Designing an antibody Fv against a methylated-DNA--[protein]-cysteine S-methyltransferase

An aspartate flanked by glutamates marks the site on this target, a DNA repair enzyme from Acidobacteriota. The same helical stretch carries an arginine and a lysine, and a nearby loop offers an isoleucine. All structures and binding effects described here are computed, not measured.

The target sequence is: MAQIPWNQRVWRLVNRIPEGRVASYGQIARLLGEPRKARHVGYALAATPPGLIIPWQRVVNGQGRISFPEHSEKYRRQRGKLEDEGVEFSESGRINLRLFGWQPEG

The starting Fv is: VH: QVQLLESGAELARPGASVKLSCKASGYFFQAHRIQWVRQRPGQGLEWIGAIFPLNGYKRYSQKFKGKATLTADTSSSTASMQLSSLASEDSAVYYCARGMGTDDYWGQGTSVTVSS VL: DIQMTQSPSSLSASLGGKVTITCKANQDTYAELAWYQHKPGKGPRLLIYYASKLASGISSRFSGSGSGRDYSFSISNLEPEDAATYYCLQYDRSPYTFGGGTKLEIK

Numbering is sequential along each chain. At the start, the target's aspartate, D84, touches heavy-chain R33 and R59 and light-chain S94. The light chain also reaches target R77, K81 and I53, while the heavy chain covers target E19 and the loop at G86.

The first trial makes the light-chain change E32Y in CDR-L1, and predicted affinity rises. The glutamate forms a salt bridge with target K81; the tyrosine instead packs against both K81 and I53. Light-chain K53 loses its contacts with target G51 and I53. Covering nonpolar surface, including a lysine's hydrocarbon stem, may be worth more here than an exposed charge pair. This design becomes the current lead.

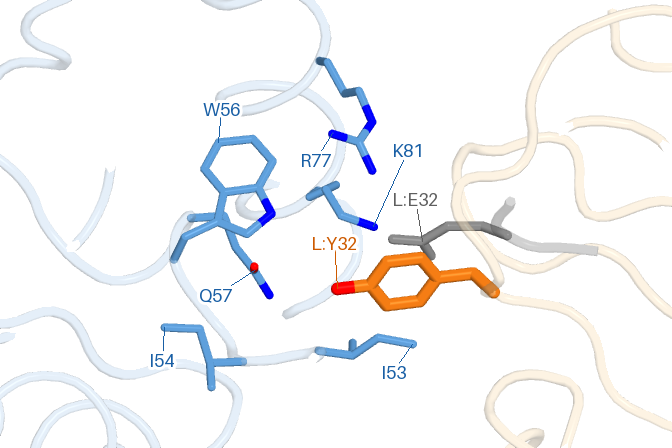
Light-chain E32Y near target I53 and K81, with the old side chain gray, the new one orange and target residues blue. Each close-up shows one of several predicted models, with close polar atoms joined by dashes; some don't hold up in repeat predictions, and the text doesn't count them.

Heavy-chain A31D, in CDR-H1, leaves predicted affinity about the same. Neither alanine nor aspartate makes steady contact with the target, so the added charge has no evident partner. The current lead stays.

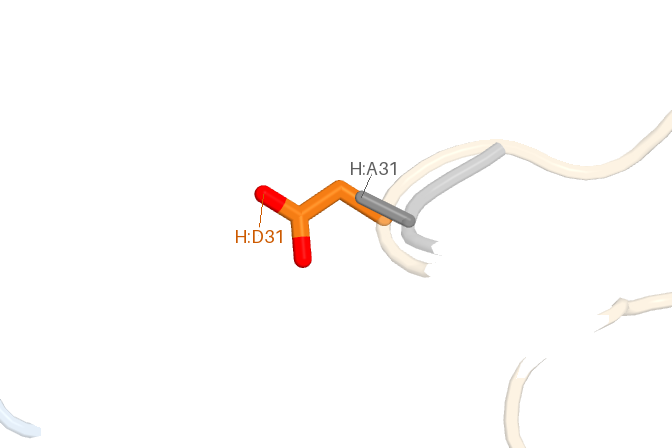
Heavy-chain A31D, with no target residue close enough to be drawn.

Combining heavy-chain R33K with light-chain D92Q gives a poorer predicted binder. Lysine preserves the arginine's salt bridge to target E19 and hydrogen bond to the D84 backbone. In CDR-L3, however, the neutral glutamine gives up the aspartate's salt bridges to target R77 and K81 and only grazes them. The lost charge is the likelier cause, though neither change is tested alone. Both are dropped.

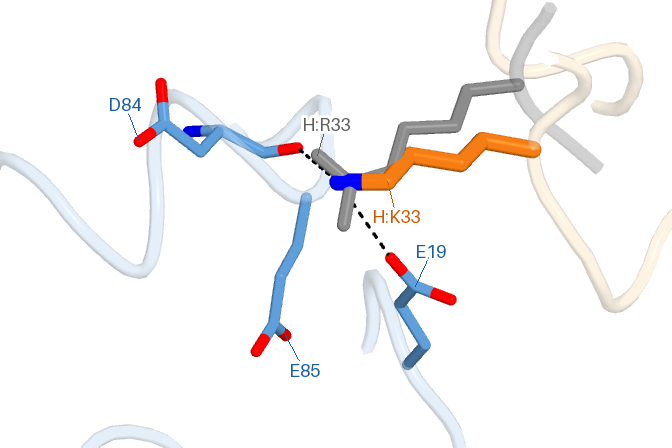
Heavy-chain R33K with target E19, D84 and E85.

Heavy-chain R33H together with light-chain S94H brings a large predicted loss. The original residues both hydrogen-bond to target D84, and the arginine also pairs with E19. Histidine is shorter than arginine, bulkier than serine and mostly uncharged, but this complex cannot be modelled with confidence, so contacts offer no explanation. The pair is discarded.

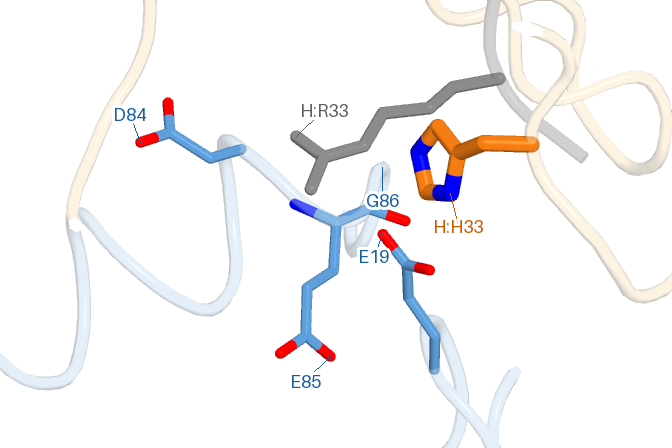
Heavy-chain R33H with target E19, D84, E85 and G86.

With heavy-chain Y57F and light-chain D92E, predicted affinity is higher. In CDR-H2, phenylalanine packs on target E83 and G86 just as tyrosine does. Glutamate keeps the salt bridges to target R77 and K81, while neighbouring light-chain R93 no longer sits close to R77. Relief of that repulsion between positive charges may help, but the credit cannot be divided. Both changes enter the current lead.

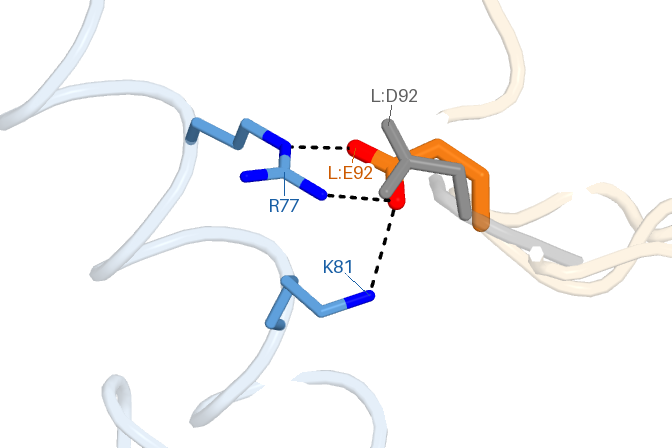
Light-chain D92E with target R77 and K81.

Predicted affinity falls sharply with heavy-chain F52L. This CDR-H2 phenylalanine lies against target G20, E85 and G86, whereas leucine reaches only G86. Glycines leave the backbone exposed, and a flat ring probably covers it better in this pose. New contacts elsewhere do not compensate, and the phenylalanine stays.

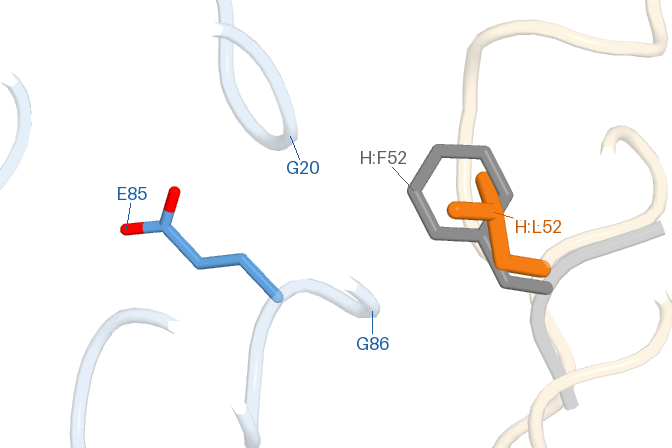
Heavy-chain F52L with target G20, E85 and G86.

Light-chain Y30Q, in CDR-L1, is a predicted loss. Tyrosine packs on target R77 and hydrogen-bonds to E73. Glutamine packs on R77 and hydrogen-bonds to it, but lets go of E73. The ring seems better suited to lying along the arginine while reaching the acid, and it is retained.

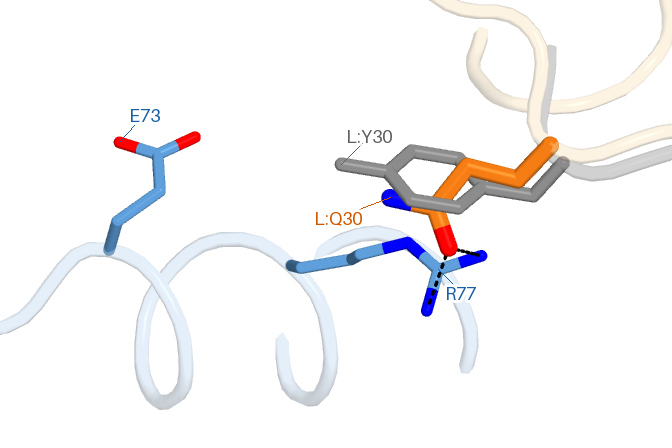
Light-chain Y30Q with target E73 and R77.

The heavy-chain pair F52N and F57L makes a much poorer predicted binder. Asparagine replaces the ring's packing on target G20, E85 and G86 with a hydrogen bond to the E85 backbone. Leucine at 57 keeps G86 but trades E83 for E88, and light-chain S94 loses a hydrogen bond to target D84. Removing both rings plausibly leaves this surface poorly covered. Neither change is kept.

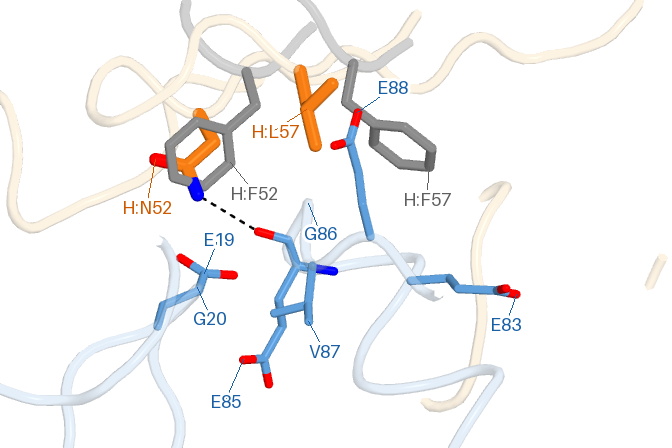
Heavy-chain F52N and F57L with target residues including G20, E83, E85, G86 and E88.

When heavy-chain F57L is paired with heavy-chain L54I, predicted affinity holds roughly level. Either side chain at 54 only brushes target R21, and leucine at 57 keeps G86 while losing E83. Since F57L is tolerated here, F52N is the likelier source of the previous loss. The current lead is unchanged.

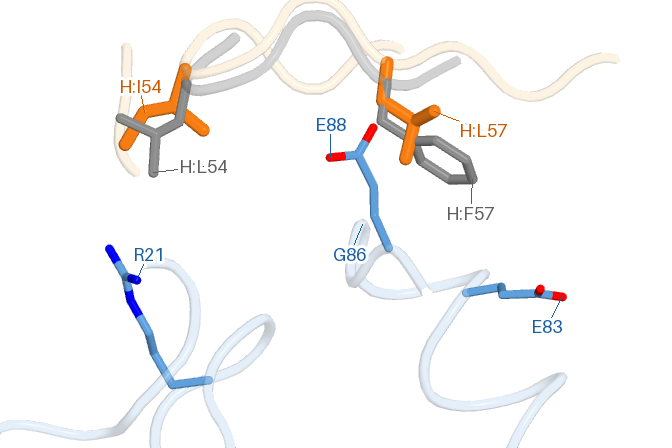
Heavy-chain L54I and F57L with target R21, E83, G86 and E88.

Light-chain S94L, in CDR-L3, yields a predicted gain. The backbone hydrogen bond to target D84 survives, while leucine replaces the serine's side-chain hydrogen bond with packing. Light-chain R93 now rests on target G80 and D84, and light-chain K53 on I53, although some heavy-chain contacts fade, including that of F52 with G86. Even an acidic residue can apparently reward a nonpolar neighbour when other groups supply its polar partners. The leucine is carried forward.

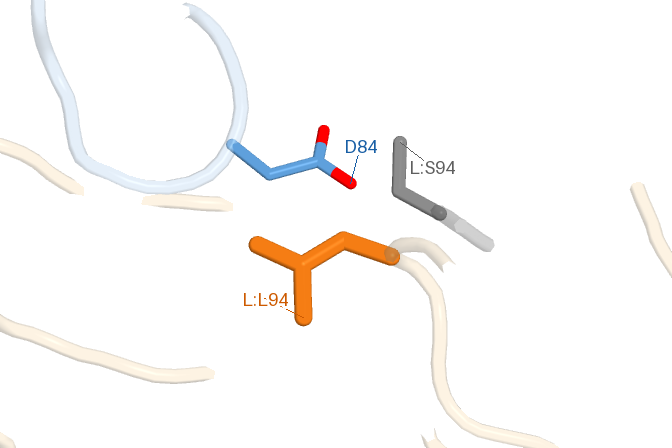
Light-chain S94L with target D84.

Shortening that side chain with light-chain L94A lowers predicted affinity. Alanine has the same backbone hydrogen bond and still packs on target D84, while light-chain K53 slips off target I53. The local contacts do not distinguish the two, but leucine presumably buries more surface, and it remains.

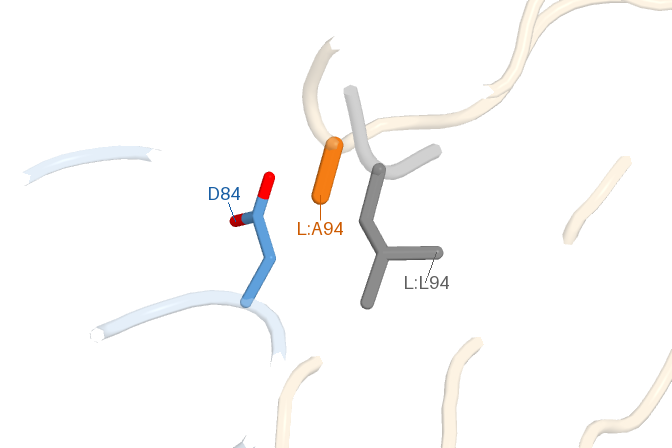
Light-chain L94A with target D84.

The CDR-L2 change, light-chain Y50M, gives a poorer predicted binder. Both residues pack on target I53, but light-chain K53 again loses that contact, and new heavy-chain contacts around target E19 do not make up the difference. A rigid ring may support the isoleucine better than a flexible chain. Tyrosine is kept.

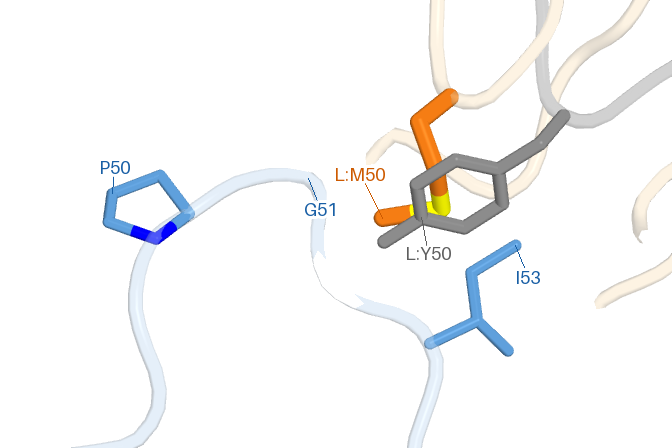
Light-chain Y50M with target P50, G51 and I53.

Heavy-chain F52L is tried again, and predicted affinity hardly moves. In the current lead, which now carries light-chain L94, the phenylalanine packs on target E19 and E85 instead of the glycines. Leucine keeps E19, while heavy-chain R33 gains contacts with E19 and the D84 backbone. The ring's value thus seems to depend on the surrounding pose. The change is not adopted.

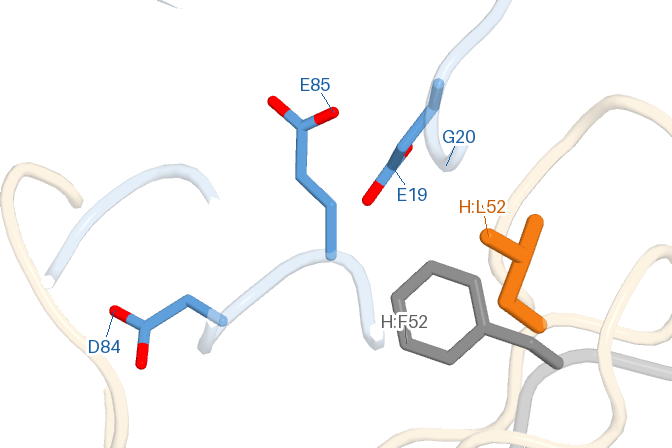
Heavy-chain F52L with target E19, G20, D84 and E85.

Heavy-chain F52L combined with light-chain K53N raises predicted affinity. Leucine again keeps only target E19. In CDR-L2, asparagine exchanges the lysine's packing on target I53 for a hydrogen bond to the G51 backbone, and light-chain Y32 regains I53. Because F52L alone is neutral on this background, the gain points to K53N, whose short amide suits an exposed backbone. Both changes join the current lead.

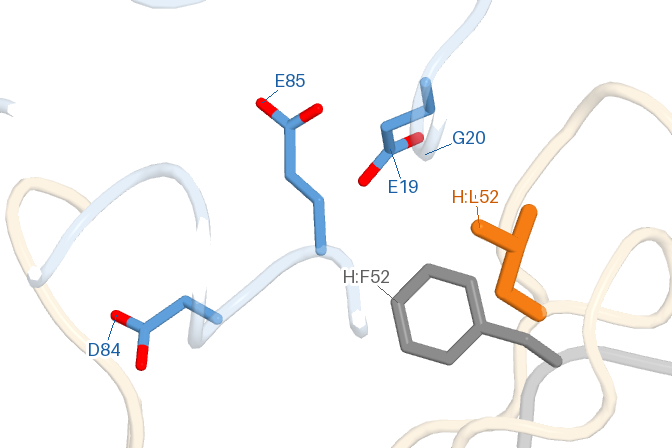
Heavy-chain F52L with target E19, G20, D84 and E85.

A large predicted loss follows heavy-chain F57N. Phenylalanine now spans target D84, E85 and G86; asparagine loses D84, and light-chain N53 also loses its hydrogen bond to target G51. Given the earlier tolerance of leucine, this position appears to need nonpolar bulk, though not necessarily a ring. F57 stays.

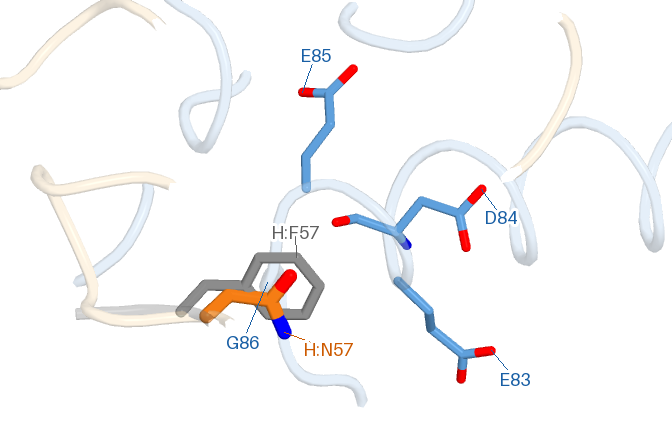
Heavy-chain F57N with target E83, D84, E85 and G86.

Predicted affinity is lower with light-chain Y32N and Y91W. Asparagine abandons the tyrosine's packing on target I53 and scarcely reaches R77 and K81. Tryptophan in CDR-L3 packs on I53, which Y91 only skims, and heavy-chain T102 joins it. Covering the isoleucine from another direction may not replace the ring at 32, though the tryptophan could carry its own cost. Both are set aside.

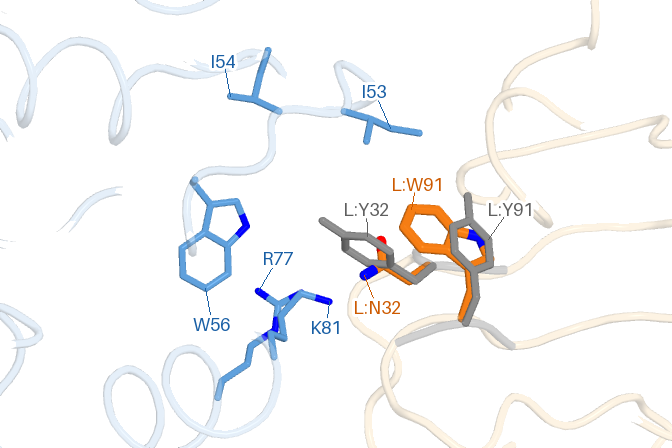
Light-chain Y32N and Y91W with target residues including I53, R77 and K81.

Light-chain Y50F makes no appreciable difference to predicted affinity. Both rings pack on target G51, L52 and I53, so the hydroxyl seems dispensable. Together with the methionine result, this suggests that the ring is what matters. The current lead stands.

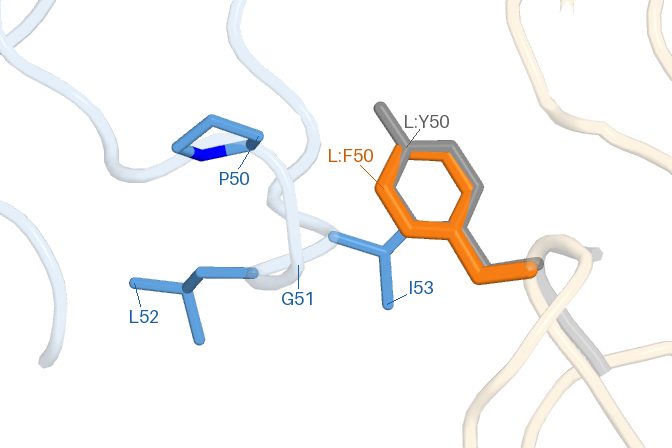
Light-chain Y50F with target P50, G51, L52 and I53.

The best design overall carries heavy-chain F52L and Y57F with light-chain E32Y, K53N, D92E and S94L. Its predicted affinity is far higher than at the start, and its interface is modelled with confidence.

Its sequence is: VH: QVQLLESGAELARPGASVKLSCKASGYFFQAHRIQWVRQRPGQGLEWIGAILPLNGFKRYSQKFKGKATLTADTSSSTASMQLSSLASEDSAVYYCARGMGTDDYWGQGTSVTVSS VL: DIQMTQSPSSLSASLGGKVTITCKANQDTYAYLAWYQHKPGKGPRLLIYYASNLASGISSRFSGSGSGRDYSFSISNLEPEDAATYYCLQYERLPYTFGGGTKLEIK

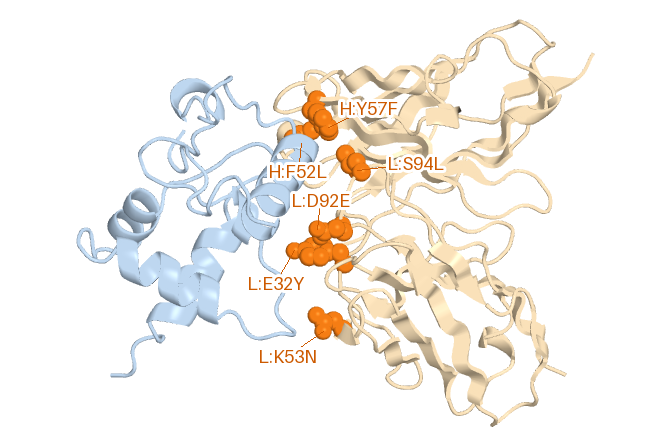
The final complex, with the target pale blue, the binder pale orange and side chains that differ from the start shown as orange spheres.

For this target, the predictions favor charge pairs backed by broad packing. Target E19 and D84 are met by heavy-chain R33 and R59, with light-chain R93 and a leucine at light-chain 94 also enclosing D84. Target R77 and K81 suit an acid at light-chain 92, with a tyrosine at light-chain 30 spanning R77 and E73. The loop around target I53 favors rings at light-chain 32 and 50 and an asparagine at light-chain 53 for the G51 backbone. The stretch from target D84 to G86 favors a large nonpolar residue at heavy-chain 57, while heavy-chain 52 accepts leucine in place of phenylalanine only in some settings.

The predictions argue against exchanging these packing residues for small polar amides, shrinking light-chain 94 to alanine or putting methionine at light-chain 50. On the weaker evidence of paired changes, they also discourage neutralizing light-chain 92 and placing histidines at heavy-chain 33 and light-chain 94.